The target was a protein from Marisediminicola containing a regulator of ribonuclease activity B domain. Its site combined a helix, neighbouring strands and an adjoining loop.

Target sequence: MARDLEAQRAMNSEQLAQRVKMGDHLDIARVIEHFALFTGRKEADAARAQLTAEGFATSLKRSGWSKFELRVTQTATIEAHEVDDMVCRVFKVIERNHGSYDGWGGPLAYPPTLGGTS

Starting binder sequence: SEEEIRRIASRLEERVKDLSEEERRRVIVRFLERFGERRSRRAVFRVLRLLAERLGGVVFLRIIASGAIIYTFRRRR

The two are predicted to dock like this:
């Protein structure tokens, strides 16, 4: 179920707004995971090769006869422009290889007691 | 209120402390989704943060392609 990039950008904005309301500090680096679905192994492997060349870590899990779940990870901050850049890059590789981008996530991050408020 | 937040977190901790990690995760996520429908998202975060501190974990947030918001409780290890 592919979505266009504009719809994904709207969801990025929604997630960032939710995180701010929950007290997430967007400027703290954390492990970010992107999720994608493929119906063919060959297409998933092609996407993995391209993403690995761009510096992302990947893992692939088969969850059905024609269902391959790709997880793409990086360590990053999640300020708005950084999210737009990384999501657009991953989204385009996934869609180019006939997969469906299925969002991104990561832990809520907050400064240690002494580190965020001096 | 702050005392209400602490009570809610304590009640959740007691409900899940003896459950398997998978059962705990499901219980916490469902409870907090229902709590969030009636309360501000800031209140939800305060409960989640207290719970994570008490159980030694983090809250993982994701929005999937359908627009659904997924909260997953993961151990820090």
């Amino acid at each position: 179920m592919a979505r266009d990039l504009e719809a994904q950008r709207a969801m990025n904005s929604e997630q960032l707004a939710q995180r701010v309301k929950m007290g997430d500090h967007l400027d703290i680096a954390r492990v970010i995971e992107h999720f994608a679905l493929f119906t063919g192994r060959k297409e998933a492997d092609a996407a993995r090769a391209q993403l690995t060349a761009e510096g992302f870590a990947t893992s692939l899990k088969r969850s059905g006869w024609s269902k391959f779940e790709l997880r793409v990870t990086q360590t990053a901050t999640i300020e708005a422009h950084e999210v737009d850049d990384m999501v657009c890059r991953v989204f385009k590789v996934i869609e180019r290889n006939h997969g469906s981008y299925d969002g991104w996530g990561g832990p809520l991050a907050y400064p240690p007691t002494l580190g965020g408020t001096s | 209120s702050e005392e209400e937040i602490r009570r809610i977190a304590s009640r959740l901790e007691e409900r899940v402390k003896d459950l398997s990690e998978e059962e705990r995760r499901r219980v916490i996520v469902r409870f907090l989704e229902r709590f969030g429908e009636r309360r501000s998202r800031r209140a939800v975060f305060r409960v989640l943060r207290l719970l994570a501190e008490r159980l030694g974990g983090v809250v993982f947030l994701r929005i999937i392609a359908s627009g659904a918001i997924i909260y997953t409780f993961r151990r820090r290890r």

The 77-residue minibinder laid its first strand along target G105–L108, flanked by its second strand and third helix. It was the first reference, meaning the best design so far, on which each trial was built and against which it was judged. All structures and binding effects described here were computed, not measured.

The first trial, V58L + Y71W + R74K, was predicted to weaken binding. In the binder's strands, V58 had rested on target P107, Y71 had hydrogen-bonded to Q18 and touched M22, and R74 had formed a salt bridge with E33. The variant could not be placed reliably, and no single substitution could be blamed.

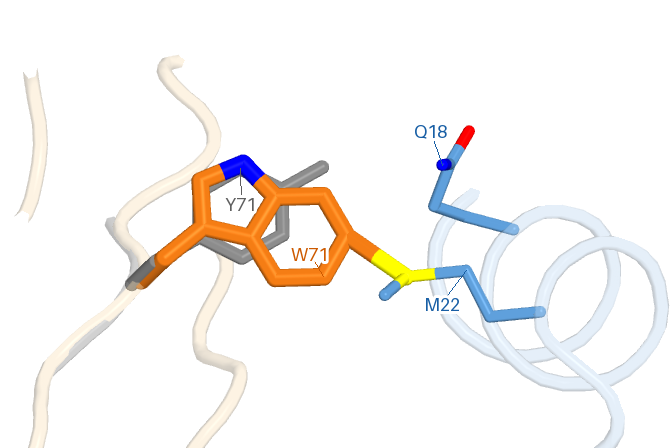
Binder Y71→W beside target Q18 and M22, with the old side chain gray, the new one orange and target residues blue. Throughout, dashed lines are the polar contacts of just the one model drawn; the discussion ignores those that don't recur across predictions.

R42→K + F60→V + L61→V greatly weakened predicted binding. Binder R42 had no steady contact, but F60 had covered target E33, F35, G105 and G106, while L61 had lain against Q15, R19 and L108. The shorter valines may have left these surfaces unfilled, although no dependable model emerged to show it.

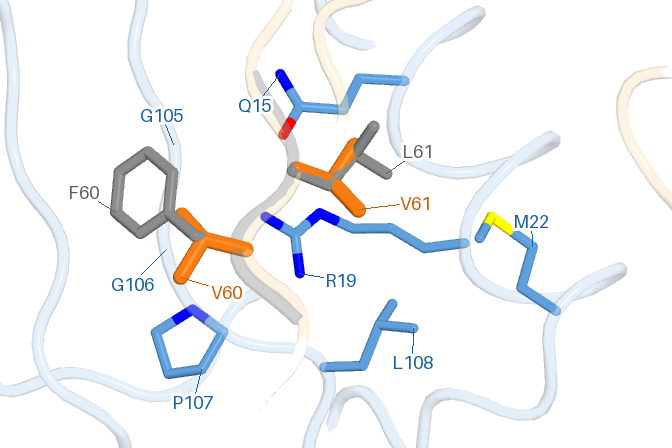
Binder F60→V and L61→V near target R19, G106 and L108.

A large loss was also predicted for R49→K + R62→W + R74→E. Binder R49 had touched target Y110, and R62 had lain against F35 and W104 while pairing with D102. The new pose was uncertain, but neither tryptophan nor glutamate could preserve the salt bridges to D102 and E33.

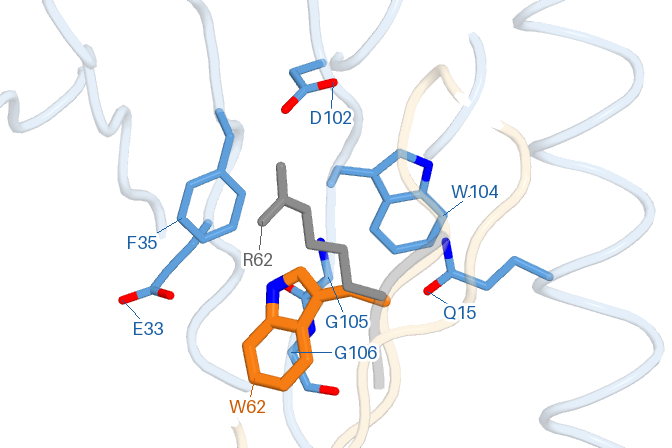
Binder R62→W near target F35, D102 and W104.

With R41→H + I63→S, predicted binding weakened sharply. Binder R41, in the third helix, had touched target K21, and I63, in the first strand, had nestled against M11, E14 and Q15. Serine was perhaps too short to reach them, though the shares of the two substitutions remained unknown.

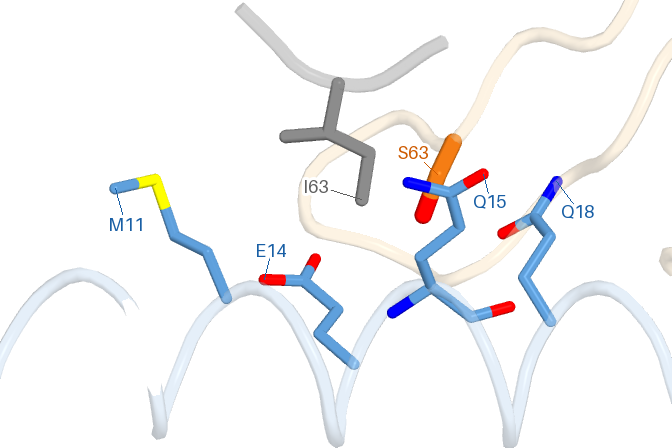
Binder I63→S, overlaid on the reference pose, near target M11, E14 and Q15.

I69→R alone was predicted to weaken binding severely. This second-strand isoleucine had only grazed target E14 and Q18, which hardly explained the loss. No reliable arrangement was found; a long, charged side chain may have crowded the target helix or disturbed the binder's own packing.

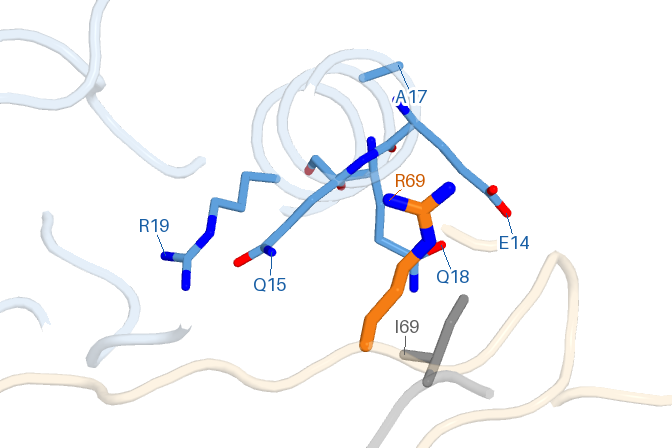
Binder I69→R, overlaid on the reference pose, near target E14 and Q18.

For R62→L + I63→L, the prediction was much weaker binding, with no settled pose. Leucine at binder position 62 could offer neither the charge nor the side-chain hydrogen bond that arginine had directed at target D102. At 63 it kept the hydrophobic character but altered the branching beside M11.

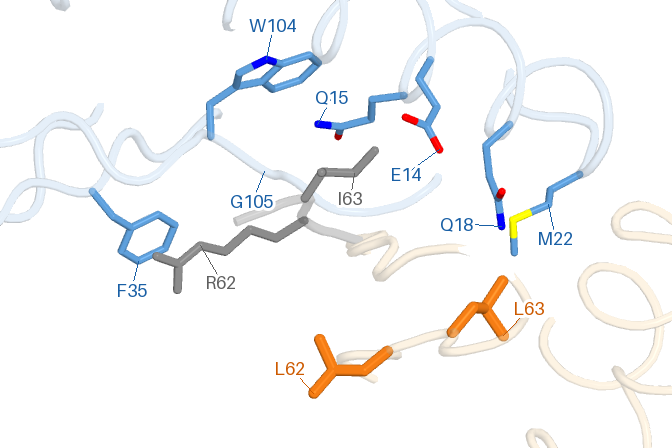
Binder R62→L and I63→L, overlaid on the reference pose, near target Q15, F35 and W104.

R62→Y + I63→K likewise weakened predicted binding greatly. Tyrosine removed the binder's charge opposite target D102, and lysine introduced one beside M11 and E14. The complex was too uncertain to interpret, but moving the positive charge one residue along evidently did not compensate.

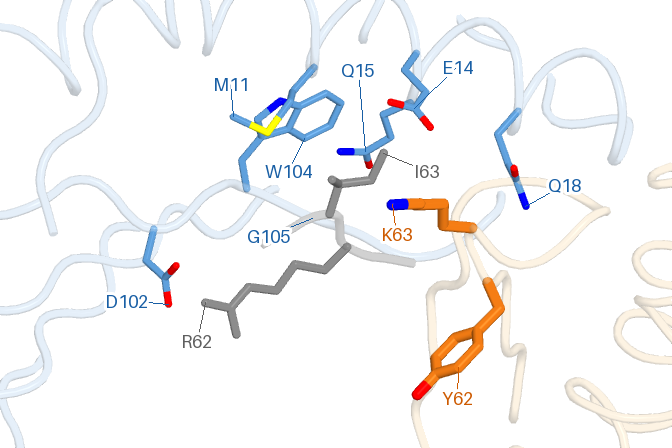
Binder R62→Y and I63→K, overlaid on the reference pose, near target M11, E14 and D102.

The trial of I69→F gave a steep predicted fall in binding and no trustworthy placement. Since both an aromatic and a charged replacement had fared badly, limited room at this binder position, beside target E14 and Q18, seemed a likelier cause than charge.

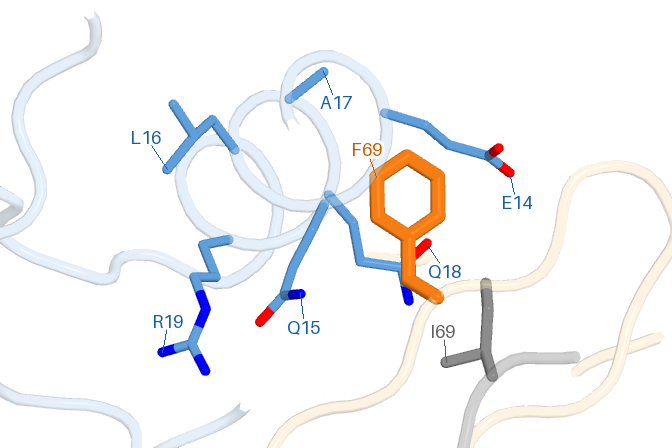
Binder I69→F, overlaid on the reference pose, near target E14 and Q18.

R74→E on its own was predicted to weaken binding. It replaced the binder's salt-bridge partner for target E33 with a like charge, suggesting repulsion, although the pose was unresolved. The loss was smaller than when R49→K + R62→W had accompanied it.

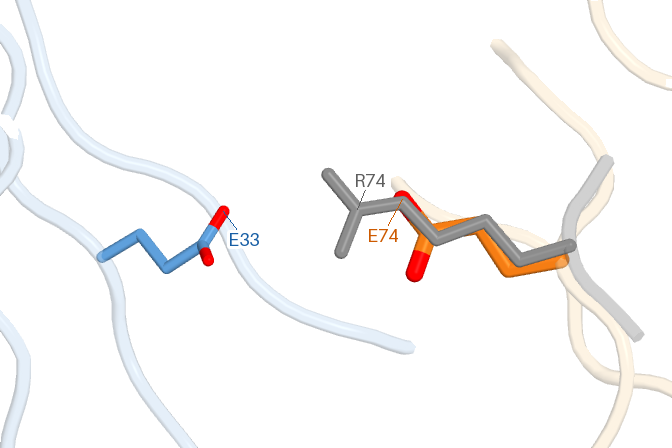
Binder R74→E beside target E33.

R42→E + S66→G + Y71→F left predicted binding essentially unchanged. Binder E42 brushed target K21, and loop position 66 still made no steady contact. F71 lost the tyrosine's contacts with Q18 and M22, while binder R49 gained a hydrogen bond to Y110. The tyrosine's contacts thus appeared dispensable or replaceable, but the starting design remained the reference.

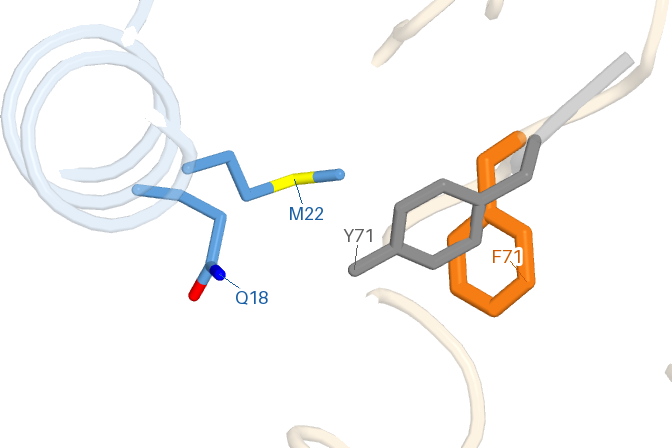
Binder Y71→F near target Q18 and M22.

Tested alone, R62→L was predicted to weaken binding greatly, leaving no credible pose. Leucine might have suited target F35 and W104, but could not pair with D102. This isolated binder position 62 and suggested that hydrophobic contact could not replace arginine's reach and charge.

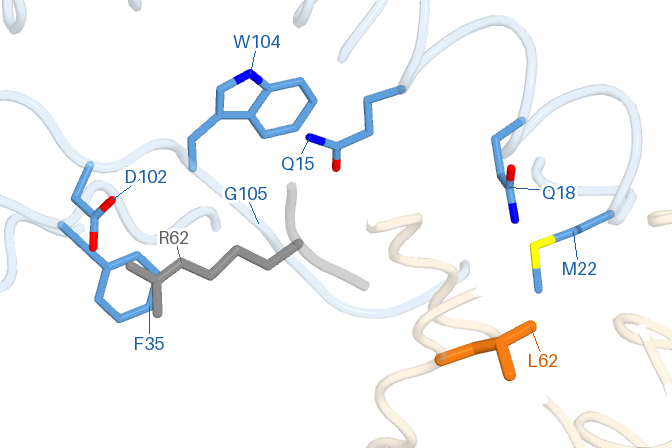
Binder R62→L, overlaid on the reference pose, near target F35, D102 and W104.

A65→K made little difference to predicted binding and was not kept. The binder's loop residue retained its contact and backbone hydrogen bond with target D102, and lysine added a hydrogen bond to S100. That bond may have been worth little in competition with water.

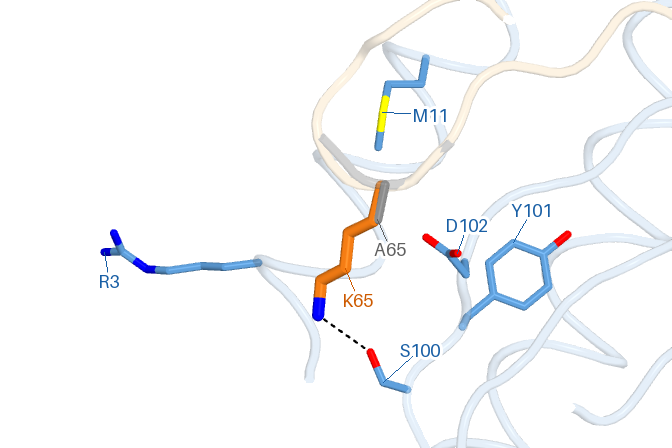
Binder A65→K near target S100 and D102.

F45→W + I63→Q + Y71→W was predicted to strengthen binding, and became the reference. Binder Q63 kept the isoleucine's packing against target M11 and Q15, hydrogen-bonded to E14 and gained a backbone hydrogen bond with W104. W45 retained M22 but lost G23 and L108, and W71 made no steady contact. Elsewhere, binder F60 reached P107 and R62 stopped packing against W104. The extended strand pairing offered a plausible explanation, but no substitution was tested separately.

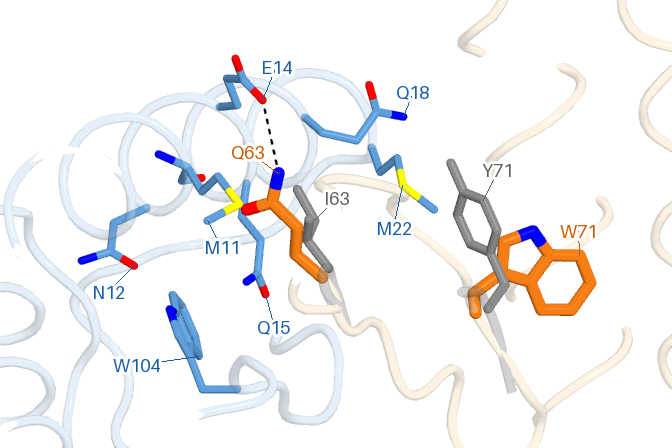
Binder I63→Q and Y71→W near target M11, E14, M22 and W104.

R62→H + Q63→M + A65→E weakened predicted binding drastically, and the interface could not be modelled with confidence. In the binder, the shorter, mostly neutral histidine was a poor partner for target D102, methionine lacked the amide to bond with E14, and glutamate brought negative charge near D102. Any of these could have contributed.

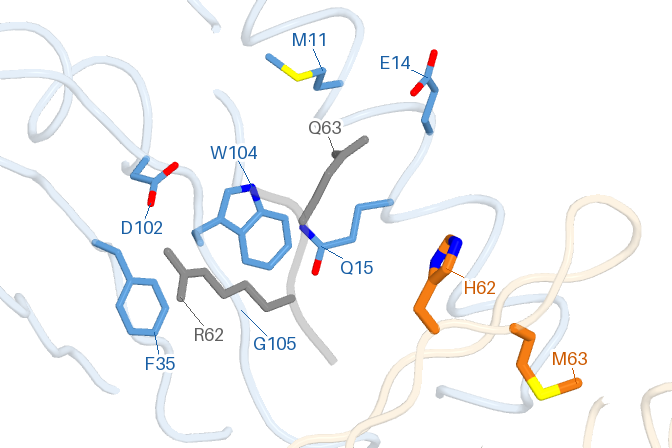
Binder R62→H and Q63→M, overlaid on the reference pose, near target E14, F35 and D102.

Weaker binding was predicted for L61→Y. The tyrosine preserved the leucine's packing against target Q15, R19, M22 and L108 and its backbone hydrogen bonds to R19 and G106. It also reached Q18, which binder I69 ceased to touch. Binder R49 and R62 gained contacts with P111 and W104, respectively, so the contacts did not clearly explain the loss; the ring may have been too bulky.

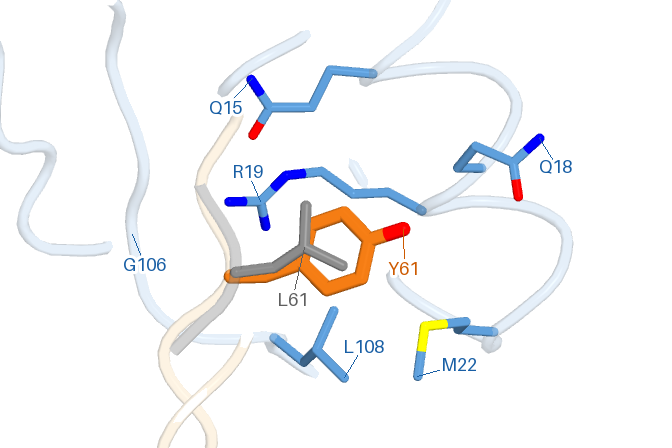
Binder L61→Y near target Q18, R19, M22 and L108.

R41→E + R77→Q strengthened predicted binding, and both were carried forward. In the reference, binder R41 had held a positive charge close to target K21, whereas E41 only skimmed that lysine. Terminal position 77 made no steady contact before or after, and binder L61 lost its contact with Q15. Relief of repulsion was a reasonable inference, though the substitutions were not separated.

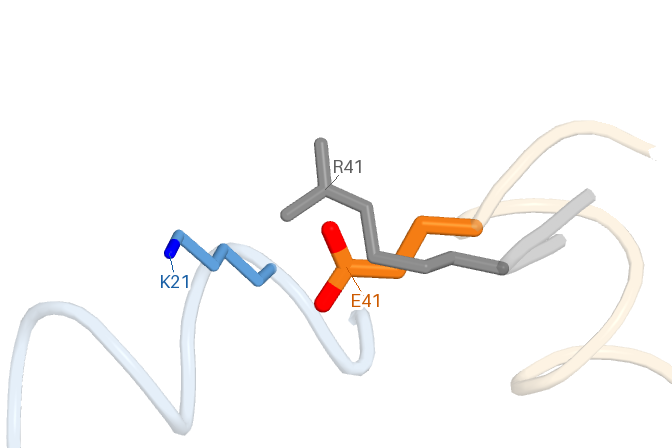
Binder R41→E beside target K21.

F73→I was predicted to strengthen binding and was retained. Neither side chain at this position in the binder's second strand touched the target steadily, so contacts did not explain the gain. Isoleucine, which favors strand conformations, may have supported the binder's fold.

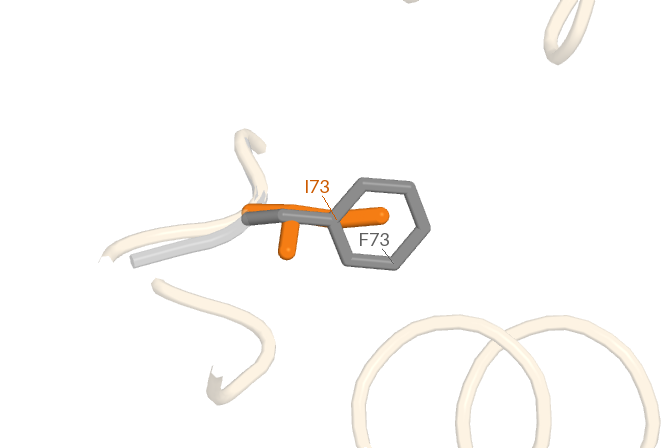
Binder F73→I, with no target residue close enough to be drawn.

The best design overall carried R41→E + F45→W + I63→Q + Y71→W + F73→I + R77→Q. It was predicted to bind far more strongly than the start, with a confidently modelled interface.

Final binder sequence: SEEEIRRIASRLEERVKDLSEEERRRVIVRFLERFGERRSERAVWRVLRLLAERLGGVVFLRQIASGAIIWTIRRRQ

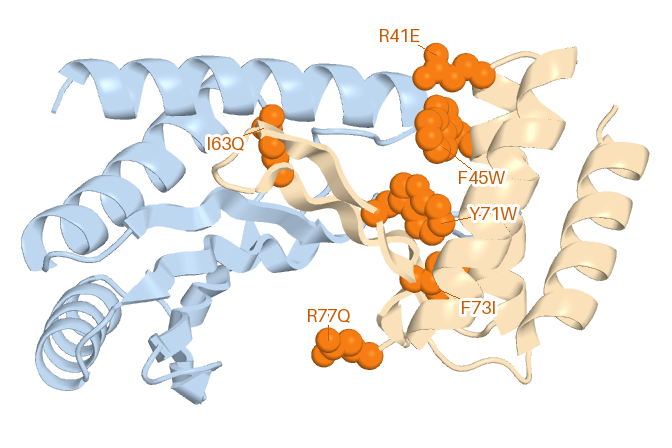
The final complex, with the target pale blue, the binder pale orange and side chains differing from the start as orange spheres.

For this target, the predictions favored a binder strand whose backbone paired with target L108, G106 and W104 through binder positions 59, 61 and 63. Its preferred side chains were phenylalanine at 60 over target F35 and G105–P107, leucine at 61 against R19, M22 and L108, arginine at 62 for D102, and glutamine at 63 against M11 and E14. Beside this strand, they favored a compact hydrophobic residue at 69 and arginine at 74 opposite E33. The evidence for positions 60 and 63 came only from combined substitutions, as did that for tryptophan at 45 against M22 and glutamate at 41 near K21. Isoleucine at 73 helped without contacting the target. The predictions argued against replacing R62, placing negative charge opposite E33, shortening the strand's packing side chains, or introducing bulkier residues at 61 or 69.